The target, Plasmodium translation initiation factor IF-3 (possibly a single domain of it): MKQLKMKSENKTVKQLRITPRIGANDLLIKINSAKQFLIGRHRVKFILTLKGREYTNIENVKKIFNKISEELKPYGNSETMRHSGNVVSQLFNLKAKKKN

The starting binder, a nanobody of 123 residues: QVQLVESGGGLAKPGGSLRLSCVATGTLSSMLNPGWYRQAPGKDRELVAEIDLVGTTNYADSVKGRFTISRDDAKNAVYLQMSDLKSEDTAVYYCNIESLRRRGGRVGIEEYWGQGTRVTVSS

The two are predicted to dock like this:
Amino acid sequence: MKQLKMKSENKTVKQLRITPRIGANDLLIKINSAKQFLIGRHRVKFILTLKGREYTNIENVKKIFNKISEELKPYGNSETMRHSGNVVSQLFNLKAKKKN
Amino acid sequence: QVQLVESGGGLAKPGGSLRLSCVATGTLSSMLNPGWYRQAPGKDRELVAEIDLVGTTNYADSVKGRFTISRDDAKNAVYLQMSDLKSEDTAVYYCNIESLRRRGGRVGIEEYWGQGTRVTVSS
Repeated sequence: MKQLKMKSENKTVKQLRITPRIGANDLLIKINSAKQFLIGRHRVKFILTLKGREYTNIENVKKIFNKISEELKPYGNSETMRHSGNVVSQLFNLKAKKKN
Repeated sequence: QVQLVESGGGLAKPGGSLRLSCVATGTLSSMLNPGWYRQAPGKDRELVAEIDLVGTTNYADSVKGRFTISRDDAKNAVYLQMSDLKSEDTAVYYCNIESLRRRGGRVGIEEYWGQGTRVTVSS
């Protein structure tokens, strides 16, 4: 019997899949979803898959992840990107809440 | 053919500083997660520092605050600034670079290792 434990600190990791050719509006939609997940105390992992000639778009991949990191900076802490096969991913962990 | 050339190792006293350099020769598309690893005698190779495409860094706990990794994409180079050196930092340091490579119609990641540069910290 598998016990499902829900703790107040951490929840499941939400995955958001993107491609190197994602349009700006679609990327913002994904980023806004990530913000809501982080507010809801879910960690977020962006997953980007490279296919065919997309390996020549490394500058665009960099631009995409830079945009994600900048937008999510107030909401979560990034871990180092991971590469496996043709997949690039980056995990964003929960940020400790600041006192006002 | 890609080769990694490491330099900057040598003998240092406790509290001293060294700067390791790693430069890729040949055709390299991009450095994905360049990093430095080390292996002391009788120990397993361990991660020292790595830096990703967007500048996010990861350091071993034992070197945080003392070592700084950086990258120069124009030169395909990776650097490790080592400060406040300690005897436990004595090891052979290896550069590791991952890069995207197309072979035929497939895209994959190729991993390259340097031959190592020796760092000795002794009083």

The site spanned a target helix bearing Ile58, Lys62 and Phe65, the loop and strand from Ser78 to Gln90, and the loop around Leu50 to Tyr55. Numbering is sequential along each chain, not by an antibody scheme. All structures and effects reported here were computed, not measured. Each step mutated the template, the best binder up to that point.

## Step 1: Positions 57, 102 and 109

Thr57Ser+Arg102Gly+Ile109Leu altered a CDR2 residue grazing target Thr80 and two CDR3 residues lying against target Tyr55 and His83/Ser84, respectively. The modelled interface deteriorated sharply, and the variant was dropped. With no reliable pose, the cause could not be located.

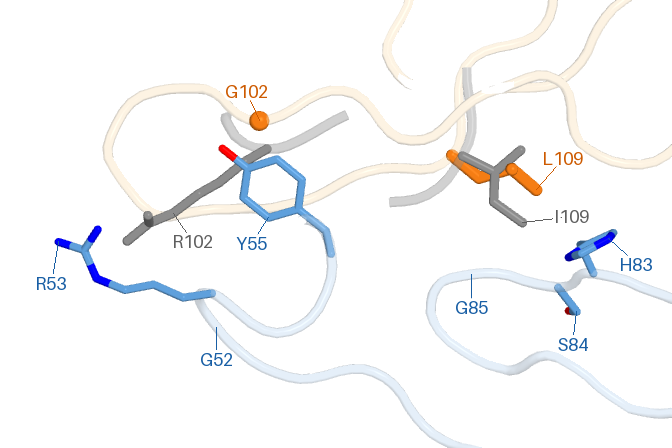
Ile109Leu and Arg102Gly, overlaid on the template's pose near target Tyr55 and His83, with old side chains gray, new ones orange and target residues blue. In every panel, a dashed line is a polar contact in that particular model; the text follows the consensus of the predictions, so the two can differ.

## Step 2: Position 102

Arg102Lys replaced an arginine that rested on target Tyr55, close to the like-charged Arg53. Predicted affinity was essentially unchanged, and the template stayed. The lysine made no lasting contact, suggesting that the arginine's packing was worth little overall.

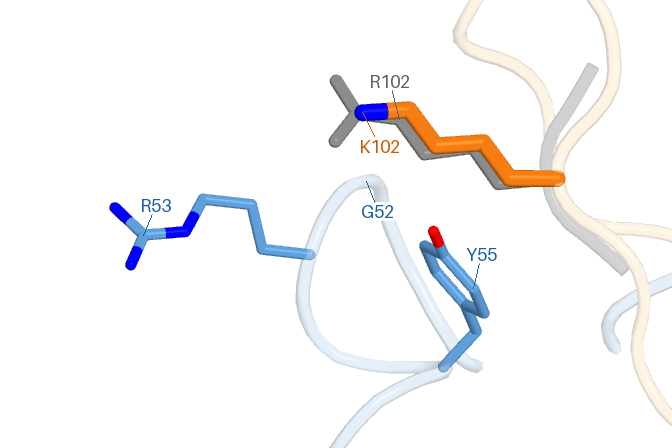
Arg102Lys beside target Arg53 and Tyr55.

## Step 3: Positions 32, 98 and 107

In Leu32Asn+Glu98Gly+Val107Leu, CDR1's Leu32 had touched target His83, Val107 had touched target Tyr55, and Glu98 had no stable partner. The set was predicted to diminish binding greatly and was discarded. No dependable pose emerged; a polar residue at 32 or a looser CDR3 may have contributed.

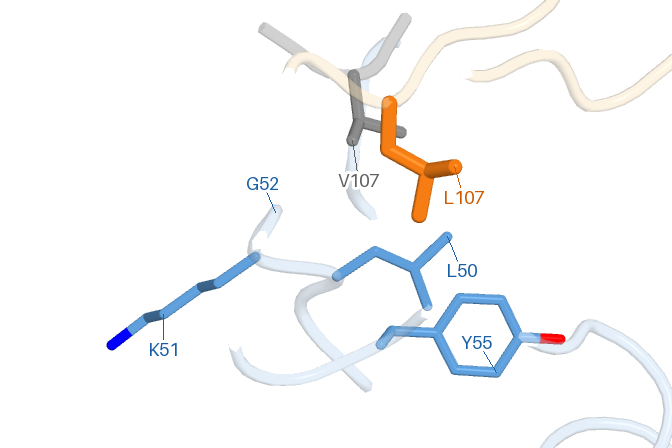
Val107Leu near target Leu50 and Tyr55.

## Step 4: Positions 32, 50 and 100

Leu32Ile+Glu50Gln+Leu100Phe changed the leucines against target His83 and Tyr55, and a CDR2 glutamate salt-bridged to target Arg82. Predicted affinity fell steeply, leaving the template in place. The model could not place the variant with confidence. Neutral glutamine cannot form the salt bridge, one possible cause among three.

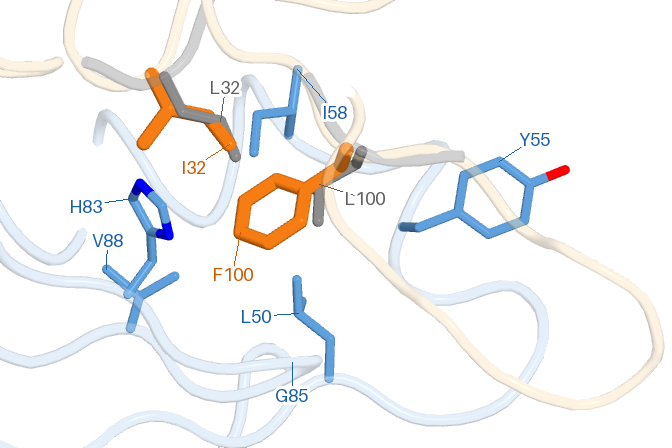
Leu100Phe and Leu32Ile with target Tyr55, Ile58 and His83.

## Step 5: Positions 32, 33 and 54

Leu32Met+Asn33Pro+Val54Ala involved Leu32 at target His83, Asn33 hydrogen-bonded to target His83 and the Met81 backbone, and Val54 against target Phe65, Asn66 and Met81. The combination was expected to hurt badly and was rejected. Its pose was unresolved, but proline cannot donate hydrogen bonds and alanine fills less space.

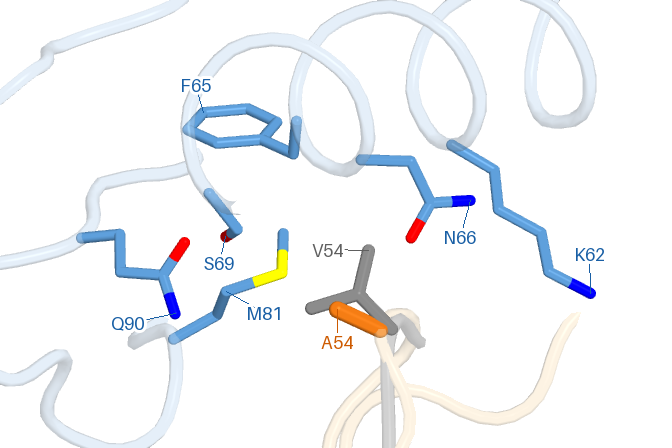
Val54Ala, overlaid on the template's pose near target Phe65, Asn66 and Met81.

## Step 6: Positions 30, 100 and 102

Ser30Gly+Leu100Ile+Arg102Lys affected a serine against target Ile58 and two residues on target Tyr55. The modelled interface improved, and this became the template.

Ile100 now met target Leu50, Asn57 and Ile58, Lys102 hydrogen-bonded to the backbone of target Arg53 and Thr56, and Gly30 only brushed Ile58. Binder Leu53 gained target Val61 and Lys62, and binder Glu98 bonded to target His83, while Val107 left Tyr55. Since Arg102Lys alone had been neutral, the gain probably required at least one of the other mutations, perhaps through closer hydrophobic packing against the helix.

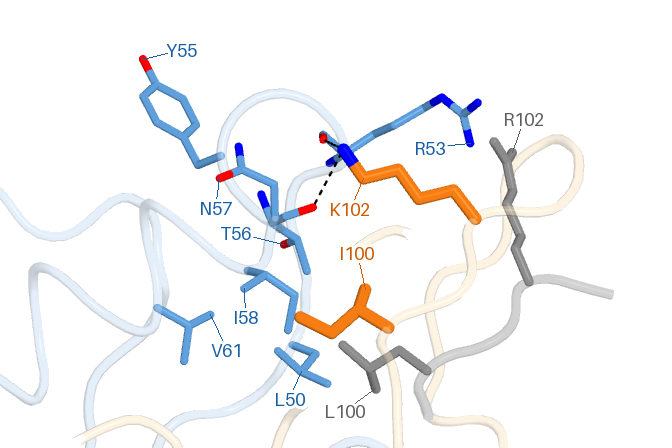
Leu100Ile and Arg102Lys with target Leu50, Arg53, Thr56, Asn57 and Ile58.

## Step 7: Positions 56 and 102

Thr56Gln+Lys102Glu replaced a threonine that hydrogen-bonded to target Ser78 and lay against Glu79 and Thr80, along with the backbone-bonding lysine. Predicted affinity dropped far below that of the template, which was retained. No credible pose resulted. Glutamine may have been too long for its niche, and glutamate cannot donate lysine's hydrogen bonds.

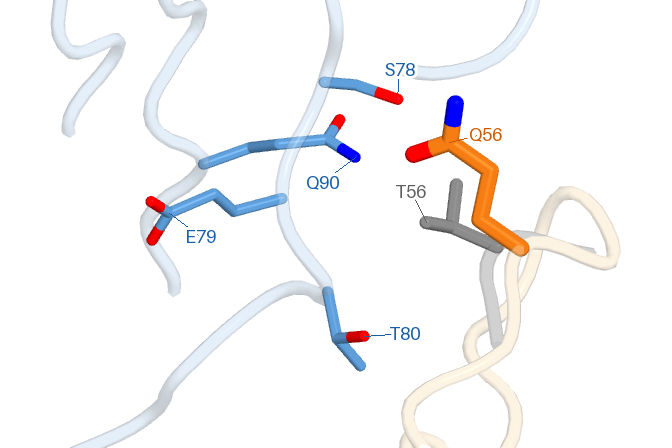
Thr56Gln, overlaid on the template's pose near target Ser78, Glu79 and Thr80.

## Step 8: Position 33

Asn33Thr exchanged the asparagine bonded to the backbone of target Met81. This single mutation was predicted to diminish binding severely and was not kept. The pose became uncertain, plausibly because the shorter, branched threonine could not reproduce the amide's hydrogen bond.

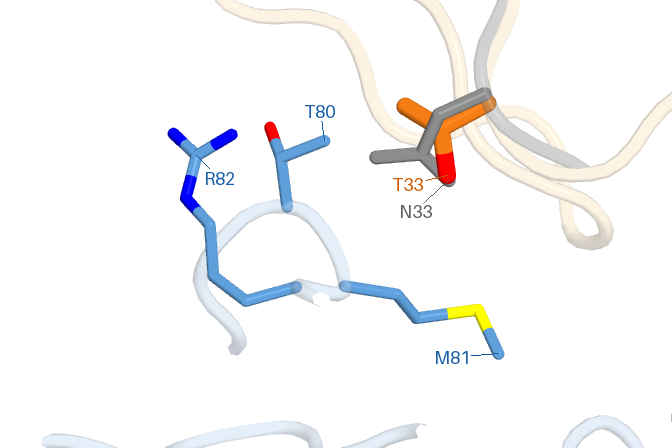
Asn33Thr, overlaid on the template's pose beside target Thr80, Met81 and Arg82.

## Step 9: Positions 104 and 109

Gly104Ser+Ile109Phe changed a glycine with no regular contact and an isoleucine against target Leu50 and His83. Predicted affinity rose, and both mutations were carried forward. Phe109 kept those partners and added target Ser84, Gly85, Asn86 and Val88, while Ser104 stayed free. The ring's broader coverage was the likelier explanation, although it was not tested alone.

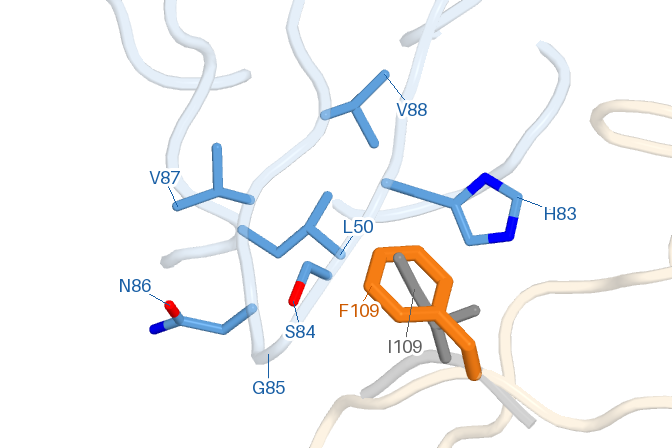
Ile109Phe with target Leu50 and His83 through Val88.

## Step 10: Positions 98 and 109

Glu98Lys+Phe109Ile substituted the glutamate bonded to target His83 and the ring covering the adjacent patch. The modelled interface deteriorated, so the template stood. Lys98 touched His83 without a hydrogen bond, and Ile109 reached only target Leu50 and His83. Either loss could have been responsible.

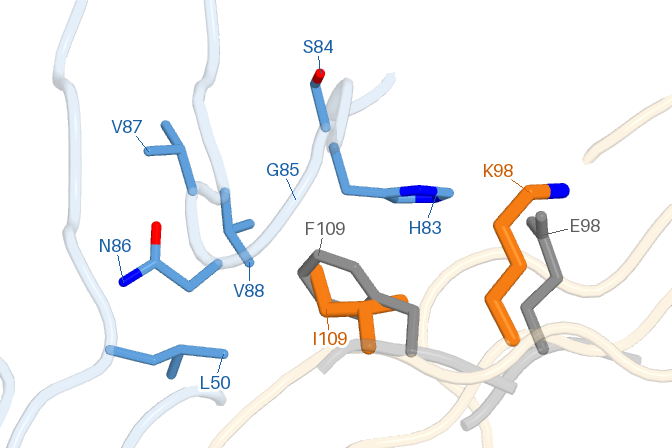
Phe109Ile and Glu98Lys with target Leu50, His83 and Val88.

## Step 11: Positions 50 and 109

Glu50Lys+Phe109Trp altered the partner of target Thr80 and Arg82, together with the same ring. The pair was expected to hurt and was set aside. Trp109 retained much of the packing and bonded to the backbone of target Gly85, whereas Lys50 lost its contacts. Charge reversal opposite Arg82 was thus a plausible, but not isolated, cause.

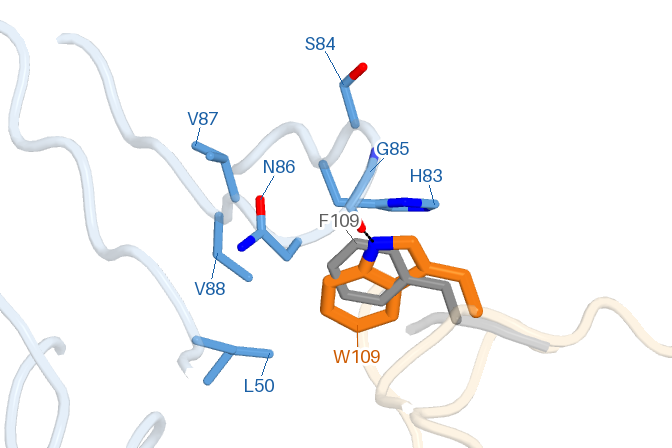
Phe109Trp with target Leu50, His83, Gly85 and Val88.

## Step 12: Positions 102 and 105

Lys102Arg+Gly105Thr replaced the lysine bonded to the target backbone at Arg53 and Thr56, and a glycine skimming Arg53. Predicted affinity held level, and neither was adopted. Arg102 leaned on target Asn57, and Thr105 remained peripheral. The lysine's hydrogen bonds appeared dispensable.

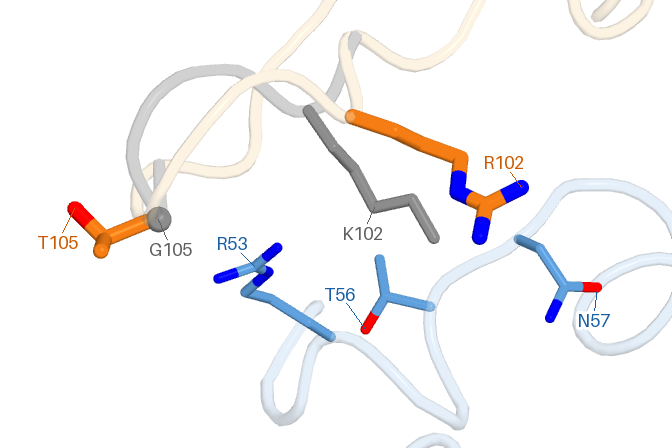
Lys102Arg and Gly105Thr near target Arg53, Thr56 and Asn57.

## Step 13: Position 34

Pro34Gly removed a CDR1 proline that had no persistent target contact. It was predicted to boost binding and entered the template. Gly34 made no contact either, but binder Leu32 traded target Ile58 for Val88, and Phe109 left target Ser84 and Gly85. These shifts did not clearly explain the gain; a freer backbone may have let CDR1 settle better.

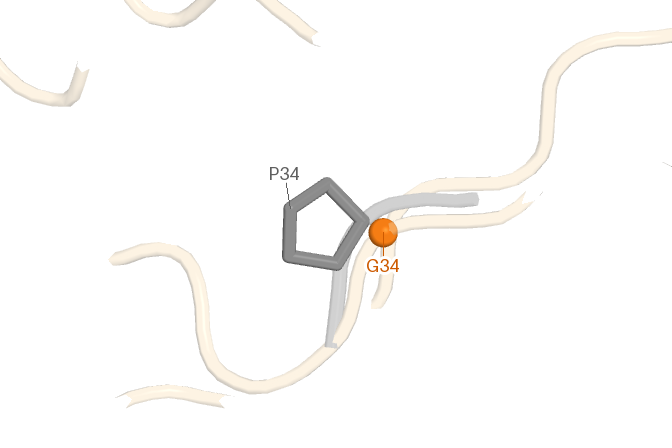
Pro34Gly, with no target residue close enough to be drawn.

## Step 14: Position 58

Asn58Ala shortened a CDR2 residue at the fringe of target Thr80 and Arg82. The modelled interface was about as good as before, and the template was unchanged. Ala58 still grazed Thr80, to which binder Glu50 gained a hydrogen bond. The asparagine apparently contributed little.

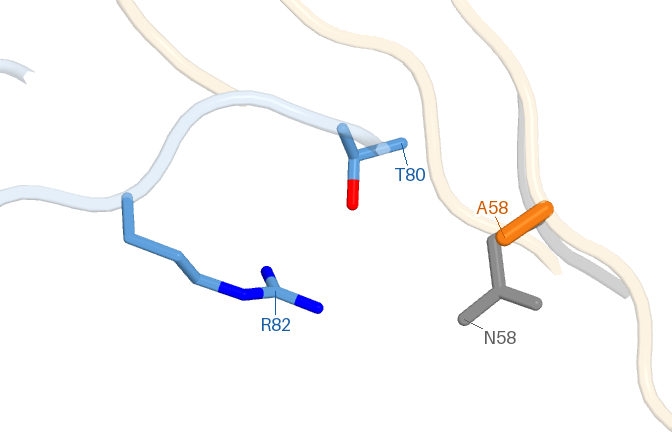
Asn58Ala beside target Thr80 and Arg82.

## Step 15: Positions 52, 100 and 109

In Asp52Thr+Ile100Leu+Phe109Tyr, Asp52 had hydrogen-bonded to target Gln90 and the Met81 backbone, Ile100 had touched target Ile58, and Phe109 had covered target Leu50, His83 and Val88. Predicted affinity plunged, and the variant was abandoned. Without a trustworthy pose, disruption of the aspartate's bonds remained only one candidate explanation.

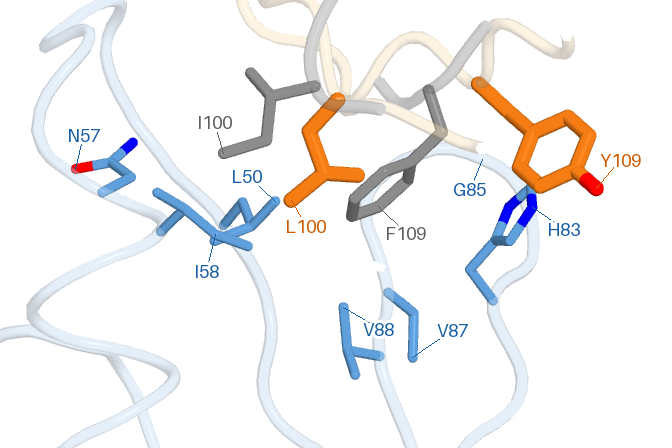
Phe109Tyr and Ile100Leu, overlaid on the template's pose near target Leu50, Ile58, His83 and Val88.

## Step 16: Positions 54 and 109

Val54Gln+Phe109Ile changed the valine against target Phe65, Asn66 and Met81, and the ring on target Leu50, His83 and Val88. The modelled interface deteriorated markedly, and the template remained. Gln54 hydrogen-bonded to target Asn66, Ser69, Gln90 and the Phe65 backbone, but Ile109 lost Val88, and the salt bridge from framework Asp73 to target Lys62 disappeared. The new bonds evidently did not compensate, perhaps because burying a polar group is costly.

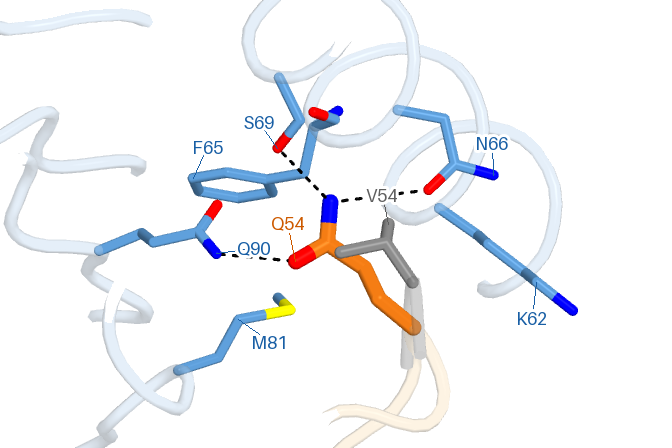
Val54Gln with target Phe65, Asn66, Ser69, Met81 and Gln90.

## Step 17: Position 102

Lys102Tyr replaced a lysine that by now had no consistent target partner. It was expected neither to help nor to hurt, and was not retained. Tyr102 lay against target Gly52 and Tyr55, and binder Val107 reached target Asn86, so extra contact at this edge seemed to add little.

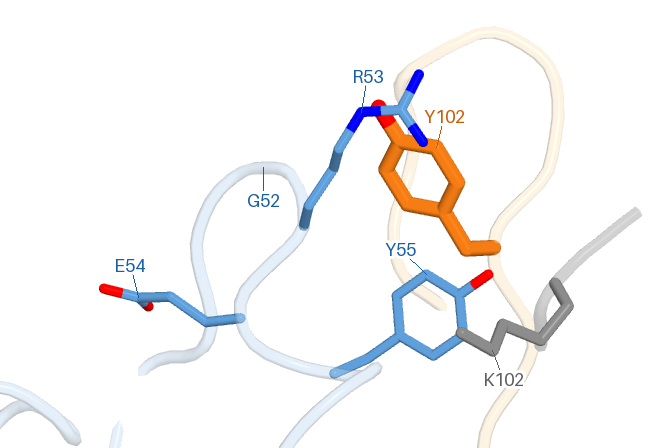
Lys102Tyr beside target Gly52, Arg53 and Tyr55.

## Step 18: Positions 32, 108 and 109

Leu32Ile+Gly108Tyr+Phe109Arg altered two residues sharing target His83 and Val88, and a glycine barely reaching target Gly85. The set was predicted to diminish binding substantially and was discarded. Ile32 touched target Ile58 and His83, Arg109 bonded to the target backbone at His83 and Gly85, and Tyr108 remained marginal. Neither Ile32 nor Arg109 reached Val88, suggesting that lost hydrophobic cover mattered.

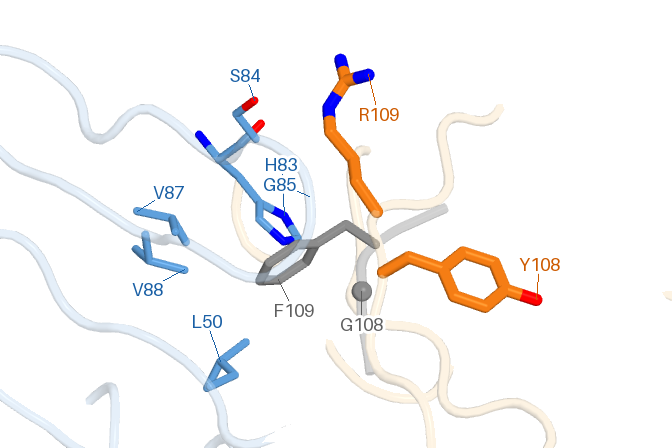
Phe109Arg and Gly108Tyr with target Leu50, His83, Gly85 and Val88.

## Step 19: Positions 32 and 54

Leu32Val+Val54Thr changed the leucine on target His83 and Val88 and the valine on target Phe65, Asn66 and Met81. Predicted affinity fell heavily, and the template was kept. Val32 merely grazed target Ile58, and Thr54 held only Phe65. Shortening one side chain and making the other polar probably weakened both patches.

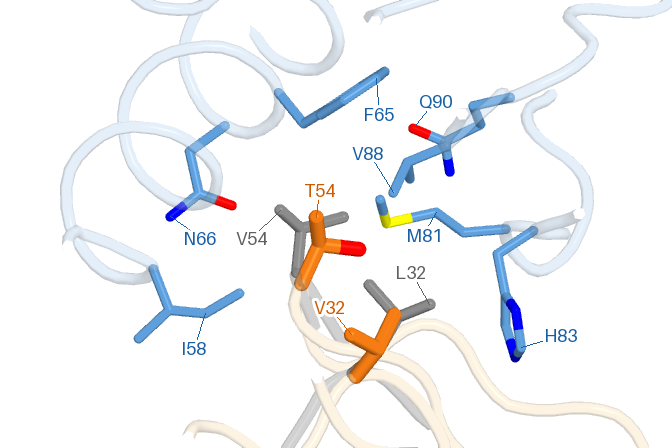
Val54Thr and Leu32Val with target Ile58, Phe65, Met81, His83 and Val88.

## The resulting design

The best design came from step 13 and carried Ser30Gly+Pro34Gly+Leu100Ile+Arg102Lys+Gly104Ser+Ile109Phe. Its interface was modelled with confidence, and its predicted affinity was far above that of the starting binder.

Its sequence: QVQLVESGGGLAKPGGSLRLSCVATGTLSGMLNGGWYRQAPGKDRELVAEIDLVGTTNYADSVKGRFTISRDDAKNAVYLQMSDLKSEDTAVYYCNIESIRKRSGRVGFEEYWGQGTRVTVSS

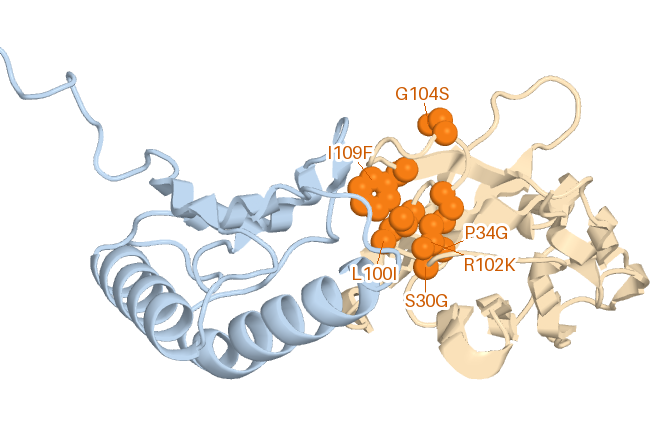
The final complex, with the target pale blue, the binder pale orange and side chains differing from the start as orange spheres.

The predictions favored a polar core along target Ser78 to His83. Binder Asn33 and Asp52 bonded to the Met81 backbone, acidic Glu50 paired with Arg82, Glu98 bonded to His83, and compact Thr56 bonded to Ser78 and Gln90. On either side they favored nonpolar residues: binder Leu53, Val54 and Ile100 against the target helix, Leu32 on His83 and Val88, and Phe109 over Leu50, His83 and Val88. Binder Asp73 added a salt bridge to target Lys62.

Glycine was favored over proline at binder position 34, while position 58 accepted alanine and position 102 accepted arginine, lysine or tyrosine. The clearest mutation to avoid was Asn33Thr. The predictions also argued against losing the negative charge at 50 or 98, placing polar residues at 54, or replacing Leu32 or Phe109, although that evidence came from combined mutations.